# Fitting a minibinder to a DUF305 protein

The target, a DUF305 domain-containing protein from Streptosporangiaceae, poses a mixed chemical problem. Its site joins a helical face, rich in nonpolar side chains, to a loop carrying histidines and acids. A binder must cover the nonpolar surface while compensating any polar groups it takes away from water. Every structure and binding effect described here is a computational prediction, not a measurement.

Target sequence: MRLTTGAPWAVAFAALLVSGCAAPQVHGPAAAAVQPSAVTQPSAAFNPTDVAWIQLEIPMTESVLALTDLAPERTANPSVLALASQVAAEQQQQLAGLRGLLREAGLPPTNVHEGHDMPGMVTKSDLLIAQRLNAEPFDKLFRKHLKDFLTQSLLVAKGEQTSGANEATKQFAKTLSAARSTTLADLK

Starting binder, 66 residues in three helices: MEEEFNFAKNYTYFLLQQAKQQGIDFKEVYPSIYKEAEELEKKYGPGTKDKILREAIKLFREQNKK

Predicted structure:
Amino acid sequence: MRLTTGAPWAVAFAALLVSGCAAPQVHGPAAAAVQPSAVTQPSAAFNPTDVAWIQLEIPMTESVLALTDLAPERTANPSVLALASQVAAEQQQQLAGLRGLLREAGLPPTNVHEGHDMPGMVTKSDLLIAQRLNAEPFDKLFRKHLKDFLTQSLLVAKGEQTSGANEATKQFAKTLSAARSTTLADLK
Amino acid sequence: MEEEFNFAKNYTYFLLQQAKQQGIDFKEVYPSIYKEAEELEKKYGPGTKDKILREAIKLFREQNKK
């Protein structure tokens, strides 16, 4: 009876067999039966975690962009300049996505947290200090702030993935985490 | 005022939720929470900070019930 070998149940993963994790087909579902747009009533709704995360991450991301803008005039170190350029491009893209979520949530575009000292924020005071530094002192401070930003950003993005309700926001936080984790690993 | 209050409440709530989910001692997030609440109290008068904290804690309890 059970001599049939073959890892029978192993094949049960088979999840792949028809509908895999990716949904059948990653998806394919008979999309014909497209669920009503509100299959999960709050899929278009944002819970307090989603709202807080979007409103927190935008000013953090803006603050690190301001830091990267200083690098061309403060250092000639090729690796710092390349890092600043890469981070700026990535954060600009992520910032655009965050602002899209902000609009979808119906939240005002005003940054009510400008100037607040949050963990991972590059504050106005921090930027004023960085503006007076050059070369290696600037490079060291730049890397420190970037590391602090990325570390805190990963922590808060995990909070969104765990406790948020809006699926688009949670997926954005997951994608953002993957990108920022890669950048953080490259810092040292 | 309503927007700023809601943000401060949500920020406080988010930091508490983060601390719970990641095993961080709540006192590690208090300086950020306090600074935010005090800024609004300067603008809007006595009682603002206490209201922010109470509503954030209420929200935190509601979100962690189940």
């Amino acid at each position: 009876m059970r001599l049939t070998t073959g890892a029978p149940w192993a094949v049960a993963f088979a999840a792949l067999l028809v509908s895999g994790c990716a949904a059948p087909q990653v998806h394919g579902p008979a999309a014909a039966a497209v669920q009503p747009s509100a299959v999960t009533q709050p899929s278009a709704a944002f819970n307090p975690t989603d709202v807080a995360w979007i409103q927190l991450e935008i000013p953090m991301t803006e603050s690190v962009l301001a830091l990267t803008d200083l690098a061309p005039e403060r250092t000639a170190n090729p690796s710092v300049l390349a890092l600043a350029s890469q981070v700026a491009a990535e954060q600009q893209q992520q910032l655009a996505g965050l602002r899209g979520l902000l609009r979808e949530a119906g939240l005002p575009p005003t940054n009510v947290h400008e100037g607040h000292d949050m963990p991972g924020m590059v504050t106005k005071s921090d930027l004023l200090i960085a503006q007076r530094l050059n070369a290696e002192p600037f490079d060291k401070l730049f890397r420190k702030h970037l590391k602090d930003f990325l570390t805190q950003s990963l922590l808060v993005a995990k909070g969104e993935q765990t406790s948020g309700a809006n699926e688009a926001t949670k997926q954005f936080a997951k994608t953002l985490s993957a990108a920022r984790s890669t950048t953080l690993a490259d810092l040292k | 005022m309503e927007e700023e209050f809601n943000f401060a409440k949500n920020y406080t709530y988010f930091l508490l939720q983060q601390a719970k989910q990641q095993g961080i001692d709540f006192k590690e997030v208090y300086p950020s929470i306090y600074k935010e609440a005090e800024e609004l109290e300067k603008k809007y008068g006595p009682g603002t900070k206490d209201k922010i904290l109470r509503e954030a804690i209420k929200l935190f309890r509601e979100q962690n019930k189940k």

Each candidate edits the running best, initially this starting design. Edited residues always belong to the binder.

## The helical face and its surroundings

The first candidate carries Asn6Glu, at a helix 1 position with no stable target contact. With this edit, the complex is predicted to stay about as strong as before. Glu6 finds no partner either, although the binder shifts and its Phe7 reaches target Leu56 and Met118. The edit is not kept.

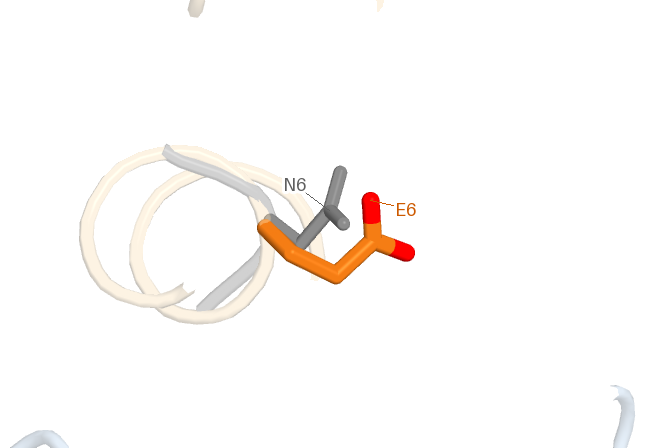
Asn6Glu, with no target residue near enough to draw; close-ups show old side chains in gray, new ones in orange and target residues in blue. Here and below, any dashes link polar atoms that lie close in one sampled model; the text counts only contacts that most of the models share.

Next come Phe14Lys and Glu36Asn together. Phe14, in helix 1, rests against target Thr49, Ala52, Trp53, Leu56 and Val156, while Glu36, in helix 2, hydrogen-bonds to target His113 and His116. The binder's predicted grip loosens, and no reliable binding arrangement emerges. Burying a charge in a nonpolar patch is a plausible cause, but either edit could be responsible. Both are discarded.

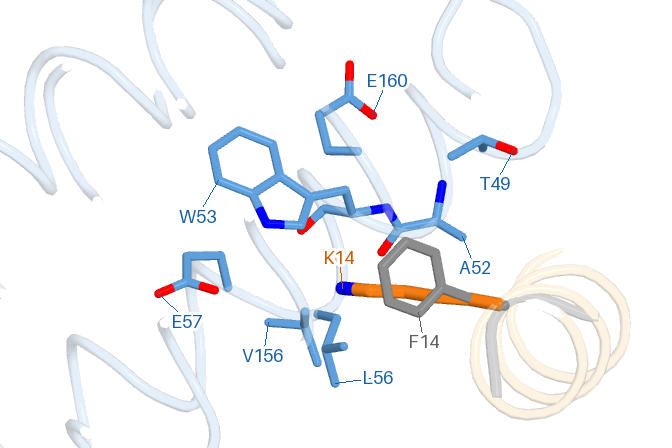
Phe14Lys beside target Thr49, Ala52, Trp53, Leu56 and Val156.

Leu59His changes a helix 3 residue that leans on target Pro48. Predicted affinity goes down, and again the binder cannot be placed with confidence. The proline ring probably suits a nonpolar neighbor better than a polar imidazole, so leucine stays.

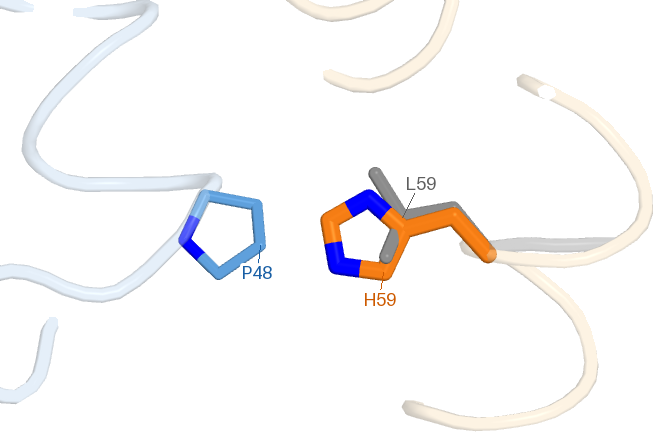
Leu59His beside target Pro48.

## The histidine loop and the opposite rim

Glu4Asp shortens an acid at the start of helix 1, where it touches target Val112. This variant is predicted to bind far more avidly than the running best. Asp4 lies against target His116 and hydrogen-bonds to it. The binder repositions, bringing its Phe7 onto target Leu56 and Met118 and its Asn6 into a hydrogen bond with target Gln55. Similar Phe7 contacts appeared with Asn6Glu without benefit, so the short acid's fit to the histidine is the likelier explanation. This becomes the running best.

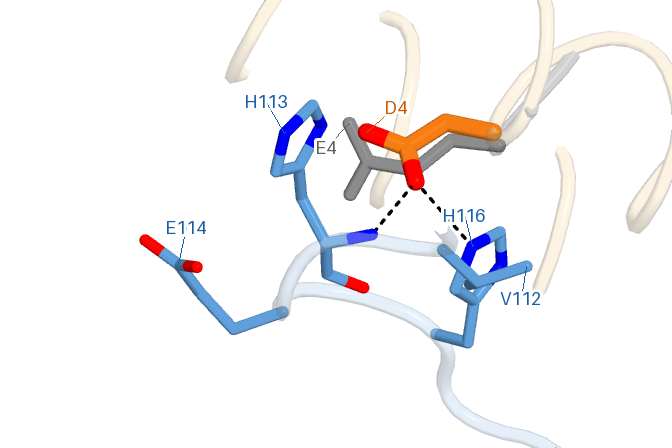
Glu4Asp with target Val112, His113, Glu114 and His116.

Gln17Tyr replaces a helix 1 residue that only grazes target Thr49 and Ser163. After this edit, the modelled binder holds on more loosely than the running best does. The ring contacts target Thr162 and Ser163, but the binder moves and its Asn6 loses the bond to target Gln55. Extra bulk at this polar rim may disturb the fit elsewhere. Glutamine remains.

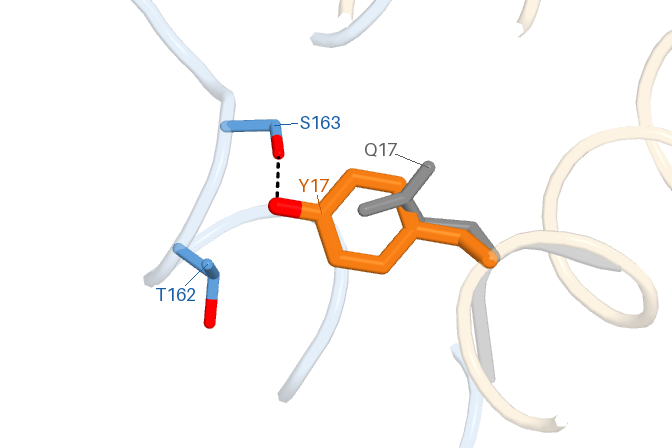
Gln17Tyr with target Thr162 and Ser163.

Tyr30Phe removes a hydroxyl from a helix 2 residue with no lasting target contact. The edit is predicted to be neutral for binding. Despite a shift in the binder's placement, Phe30 also stays out of the interface, which probably explains the indifference. It is not adopted.

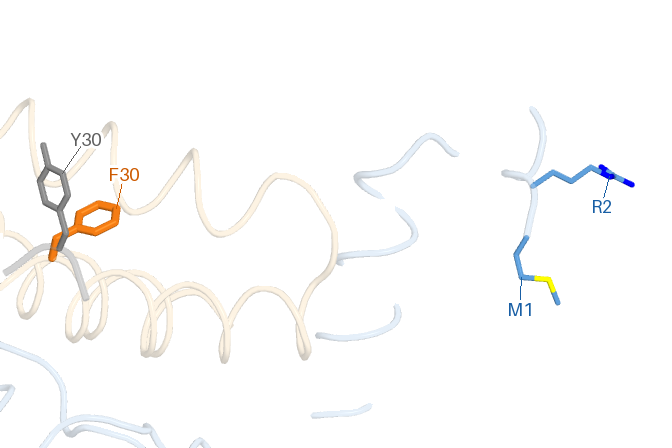
Tyr30Phe with target Met1 and Arg2.

The next candidate combines Lys35Asn and Glu39Gln in helix 2. Lys35 forms a salt bridge with target Asp117, while Glu39 places its own negative charge near that acid. Owing to the pair, the computed complex strengthens greatly. The binder resettles, with both new amides hydrogen-bonding to the Asp117 backbone and Gln39 also resting against that residue. Relief from repulsion, together with the backbone bonds, may outweigh the lost salt bridge, though the contributions cannot be separated. Both edits enter the running best.

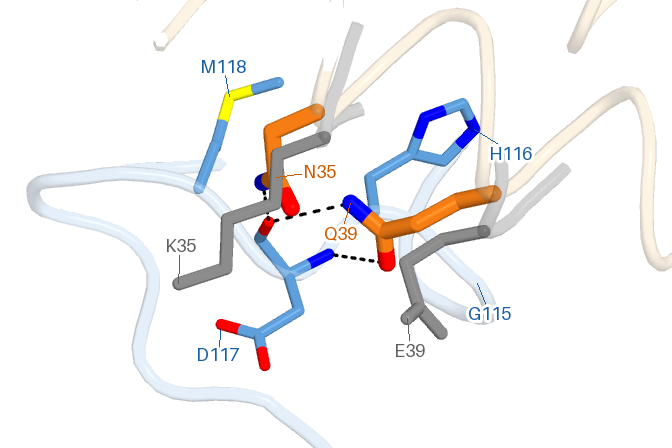
Lys35Asn and Glu39Gln with target Gly115, His116, Asp117 and Met118.

## Along helix 1

Asn10Asp and Tyr13Phe arrive together. Asn10 touches target Ala52 and hydrogen-bonds to Gln55; Tyr13 covers target Pro48 and Thr49 and hydrogen-bonds to the threonine. The predicted grip becomes much looser. Both positions keep their packing, and Phe13 also reaches target Ala52, but both hydrogen bonds disappear. Added nonpolar contact apparently cannot replace them, and the pair is dropped.

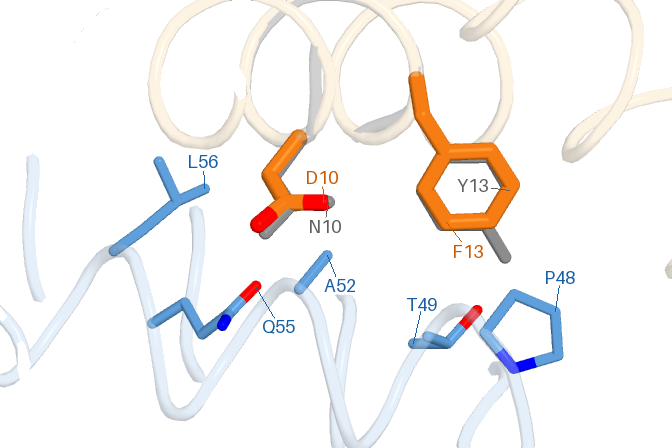
Asn10Asp and Tyr13Phe with target Pro48, Thr49, Ala52, Gln55 and Leu56.

Asn10Asp is then tested alone, at the same contact with target Ala52 and Gln55. Predicted affinity falls. Asp10 still touches the alanine but no longer bonds to the glutamine, perhaps leaving a poorly compensated charge. The loss is smaller than with the pair, suggesting that the binder's Tyr13 hydroxyl also matters. Asn10 stays.

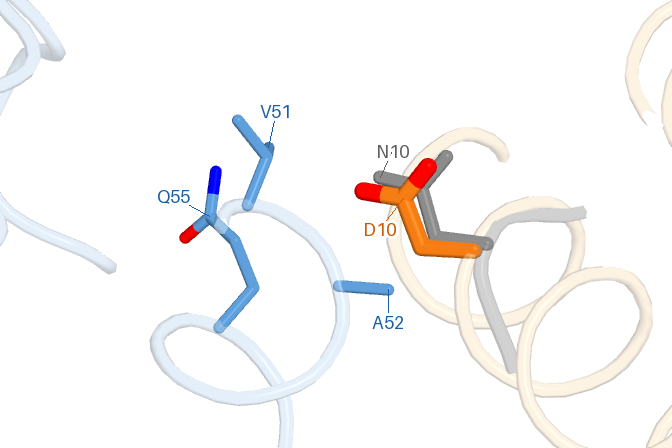
Asn10Asp with target Val51, Ala52 and Gln55.

Gln22Ser trims a residue near the end of helix 1 that lies against target Lys158. The variant is expected to bind less avidly than the running best. Ser22 makes no stable contact, and as the binder shifts, its Gln39 leaves target Asp117. Serine seems too short to support this edge, and is not kept.

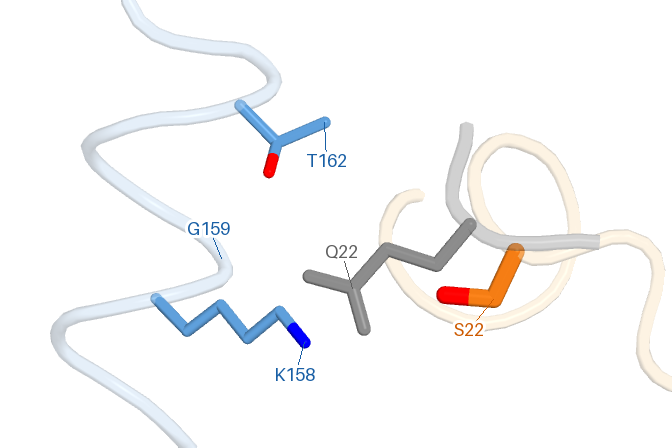
Gln22Ser with target Lys158, Gly159 and Thr162.

Phe7His alters a ring nestled among target Gln55, Leu56, Pro59, Val112, His116 and Met118. After the edit, the binder is predicted to hold on far more loosely. His7 retains only target His116, and the repositioned binder gains a salt bridge from its Lys43 to target Glu114. The smaller, polar ring probably fills this largely hydrophobic pocket poorly. Phenylalanine stays.

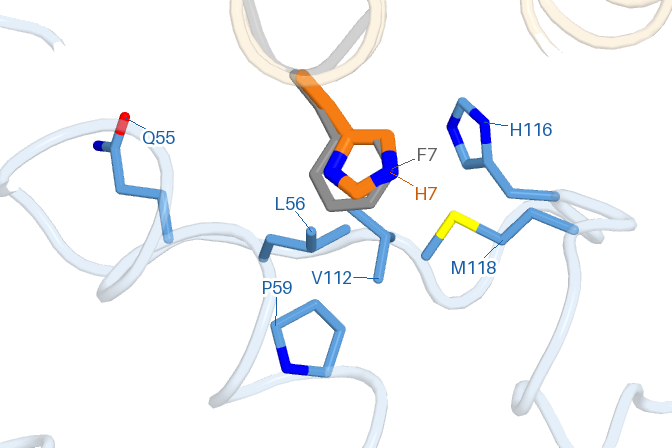
Phe7His with target Gln55, Leu56, Pro59, Val112, His116 and Met118.

## Where loop and helices meet

Glu3Ser and Asn35Lys form the next candidate. Glu3, in helix 1, brushes target Asn111, and Asn35 bonds to the backbone of target Asp117. The combination is computed to be unfavorable for binding. Ser3 gains a backbone hydrogen bond to target Asn111, while Lys35 trades its position's backbone bond for the original salt bridge. The result fits a preference for asparagine at 35, but Ser3 could also be responsible. Neither is retained.

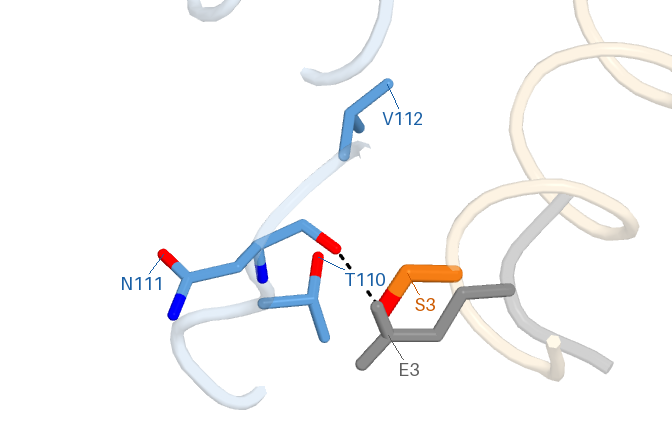
Glu3Ser with target Thr110, Asn111 and Val112.

Gln39Lys is paired with Lys51Glu. Gln39 touches target Asp117 and bonds to its backbone; Lys51, in helix 3, has no regular target partner. Owing to these edits, the modelled complex weakens sharply. Lys39 still touches target Asp117 but forms no salt bridge, bonding instead to the backbone of target Gly115. Glu51 remains out of contact. Losing the amide's bond may be costly, although the charge reversal at 51 could affect the binder itself. Both are set aside.

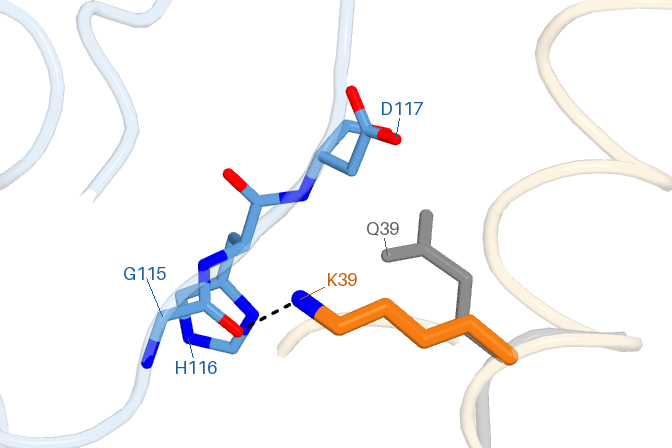
Gln39Lys with target Gly115, His116 and Asp117.

Asn10Ser returns to the residue facing target Ala52 and Gln55. The binder's predicted grip is greatly loosened. Ser10 preserves both the packing and the hydrogen bond, with the binder somewhat displaced, so the contacts do not explain the loss. Given the aspartate result too, this position may need asparagine's particular reach and neutral amide. Asn10 is retained.

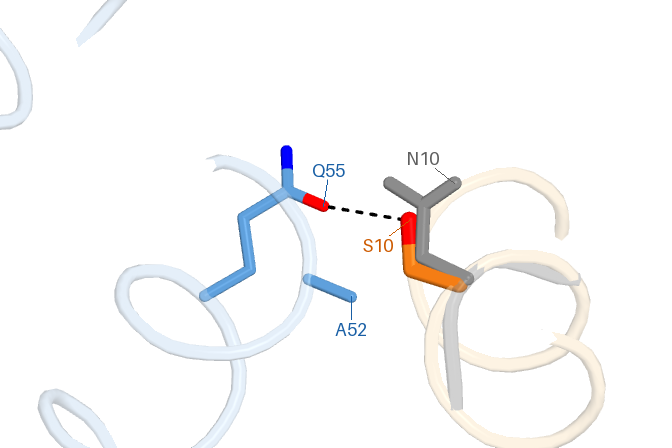
Asn10Ser with target Ala52 and Gln55.

Tyr30Leu and Leu40Met both alter helix 2, where Tyr30 lies outside the interface and Leu40 skims target Gly115 and His116. Predicted affinity stays about level. Leu30 gains no contact, and Met40 settles against target His116, apparently too peripheral a gain to matter. The running best stands.

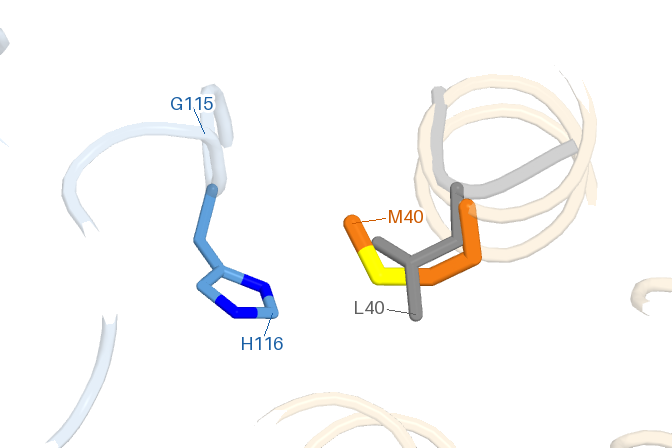
Leu40Met with target Gly115 and His116.

Phe7Tyr adds a hydroxyl to the ring in the pocket lined by target Leu56, Pro59, Val112 and Met118. This variant is predicted to bind far less avidly than the running best. Tyr7 keeps most of the packing and hydrogen-bonds to the backbone of target Leu56, yet binder Gln39 loses its hold on target Asp117. As with histidine, a polar group seems ill suited to this pocket, even with a bonding partner. The edit is dropped.

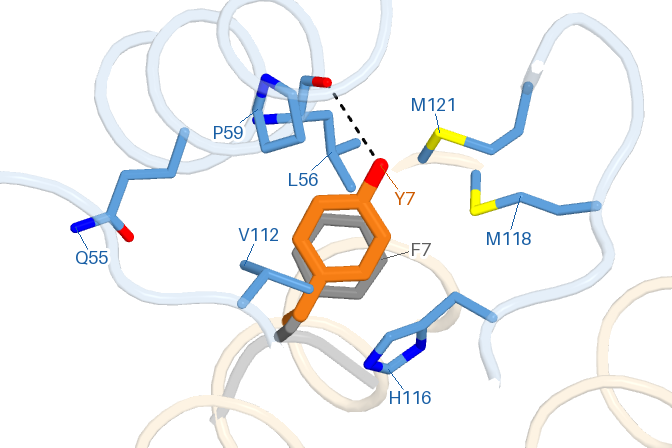
Phe7Tyr with target Leu56, Pro59, Val112, His116 and Met118.

## The hydroxyl rim

Gln21Asp changes a helix 1 residue in only faint contact with target Thr162 and Ser163. After the edit, the binder is predicted to hold on more tightly than the running best does. Asp21 hydrogen-bonds to target Ser163, and its short carboxylate is probably well placed to accept from that hydroxyl. The edit is carried forward.

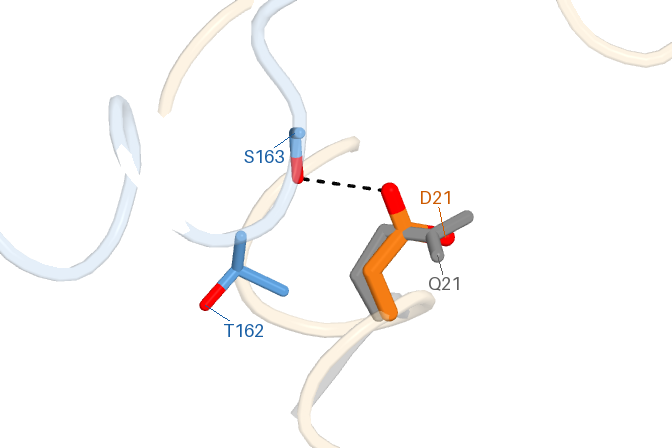
Gln21Asp with target Thr162 and Ser163.

## What this target wants

The best design overall combines Glu4Asp, Gln21Asp, Lys35Asn and Glu39Gln. It has a confidently modelled interface and is predicted to bind far better than the starting design.

Final sequence: MEEDFNFAKNYTYFLLQQAKDQGIDFKEVYPSIYNEAEQLEKKYGPGTKDKILREAIKLFREQNKK

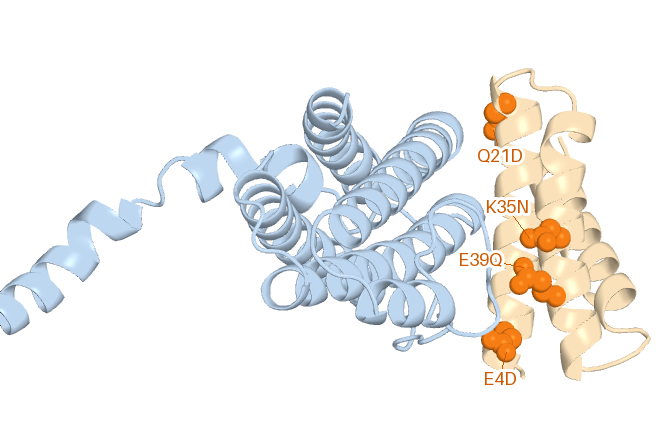
The final complex, with the target in pale blue, the binder in pale orange and side chains that differ from the start as orange spheres.

The predictions favor a nonpolar center: binder Phe7 in the pocket between target Leu56 and the loop, and Leu59 against target Pro48. Binder Phe14 against target Trp53 and Val156 probably belongs here too, though it was never changed alone.

Around that center, they favor closely fitted polar groups. Short acids at binder positions 4 and 21 meet target His116 and Ser163. Neutral amides at 35 and 39, supported as a pair, engage the target's Asp117 backbone. Binder Asn10 bonds to target Gln55, Tyr13 offers its hydroxyl to target Thr49, and Gln22 supplies reach at the edge. Binder position 30 appears tolerant.

The predictions argue against polar rings at binder positions 7 and 59, aspartate or serine at 10, tyrosine at 17, serine at 22 and, less certainly, charges facing target Asp117. A new hydrogen bond or salt bridge does not guarantee a predicted gain, so weigh each against what it displaces.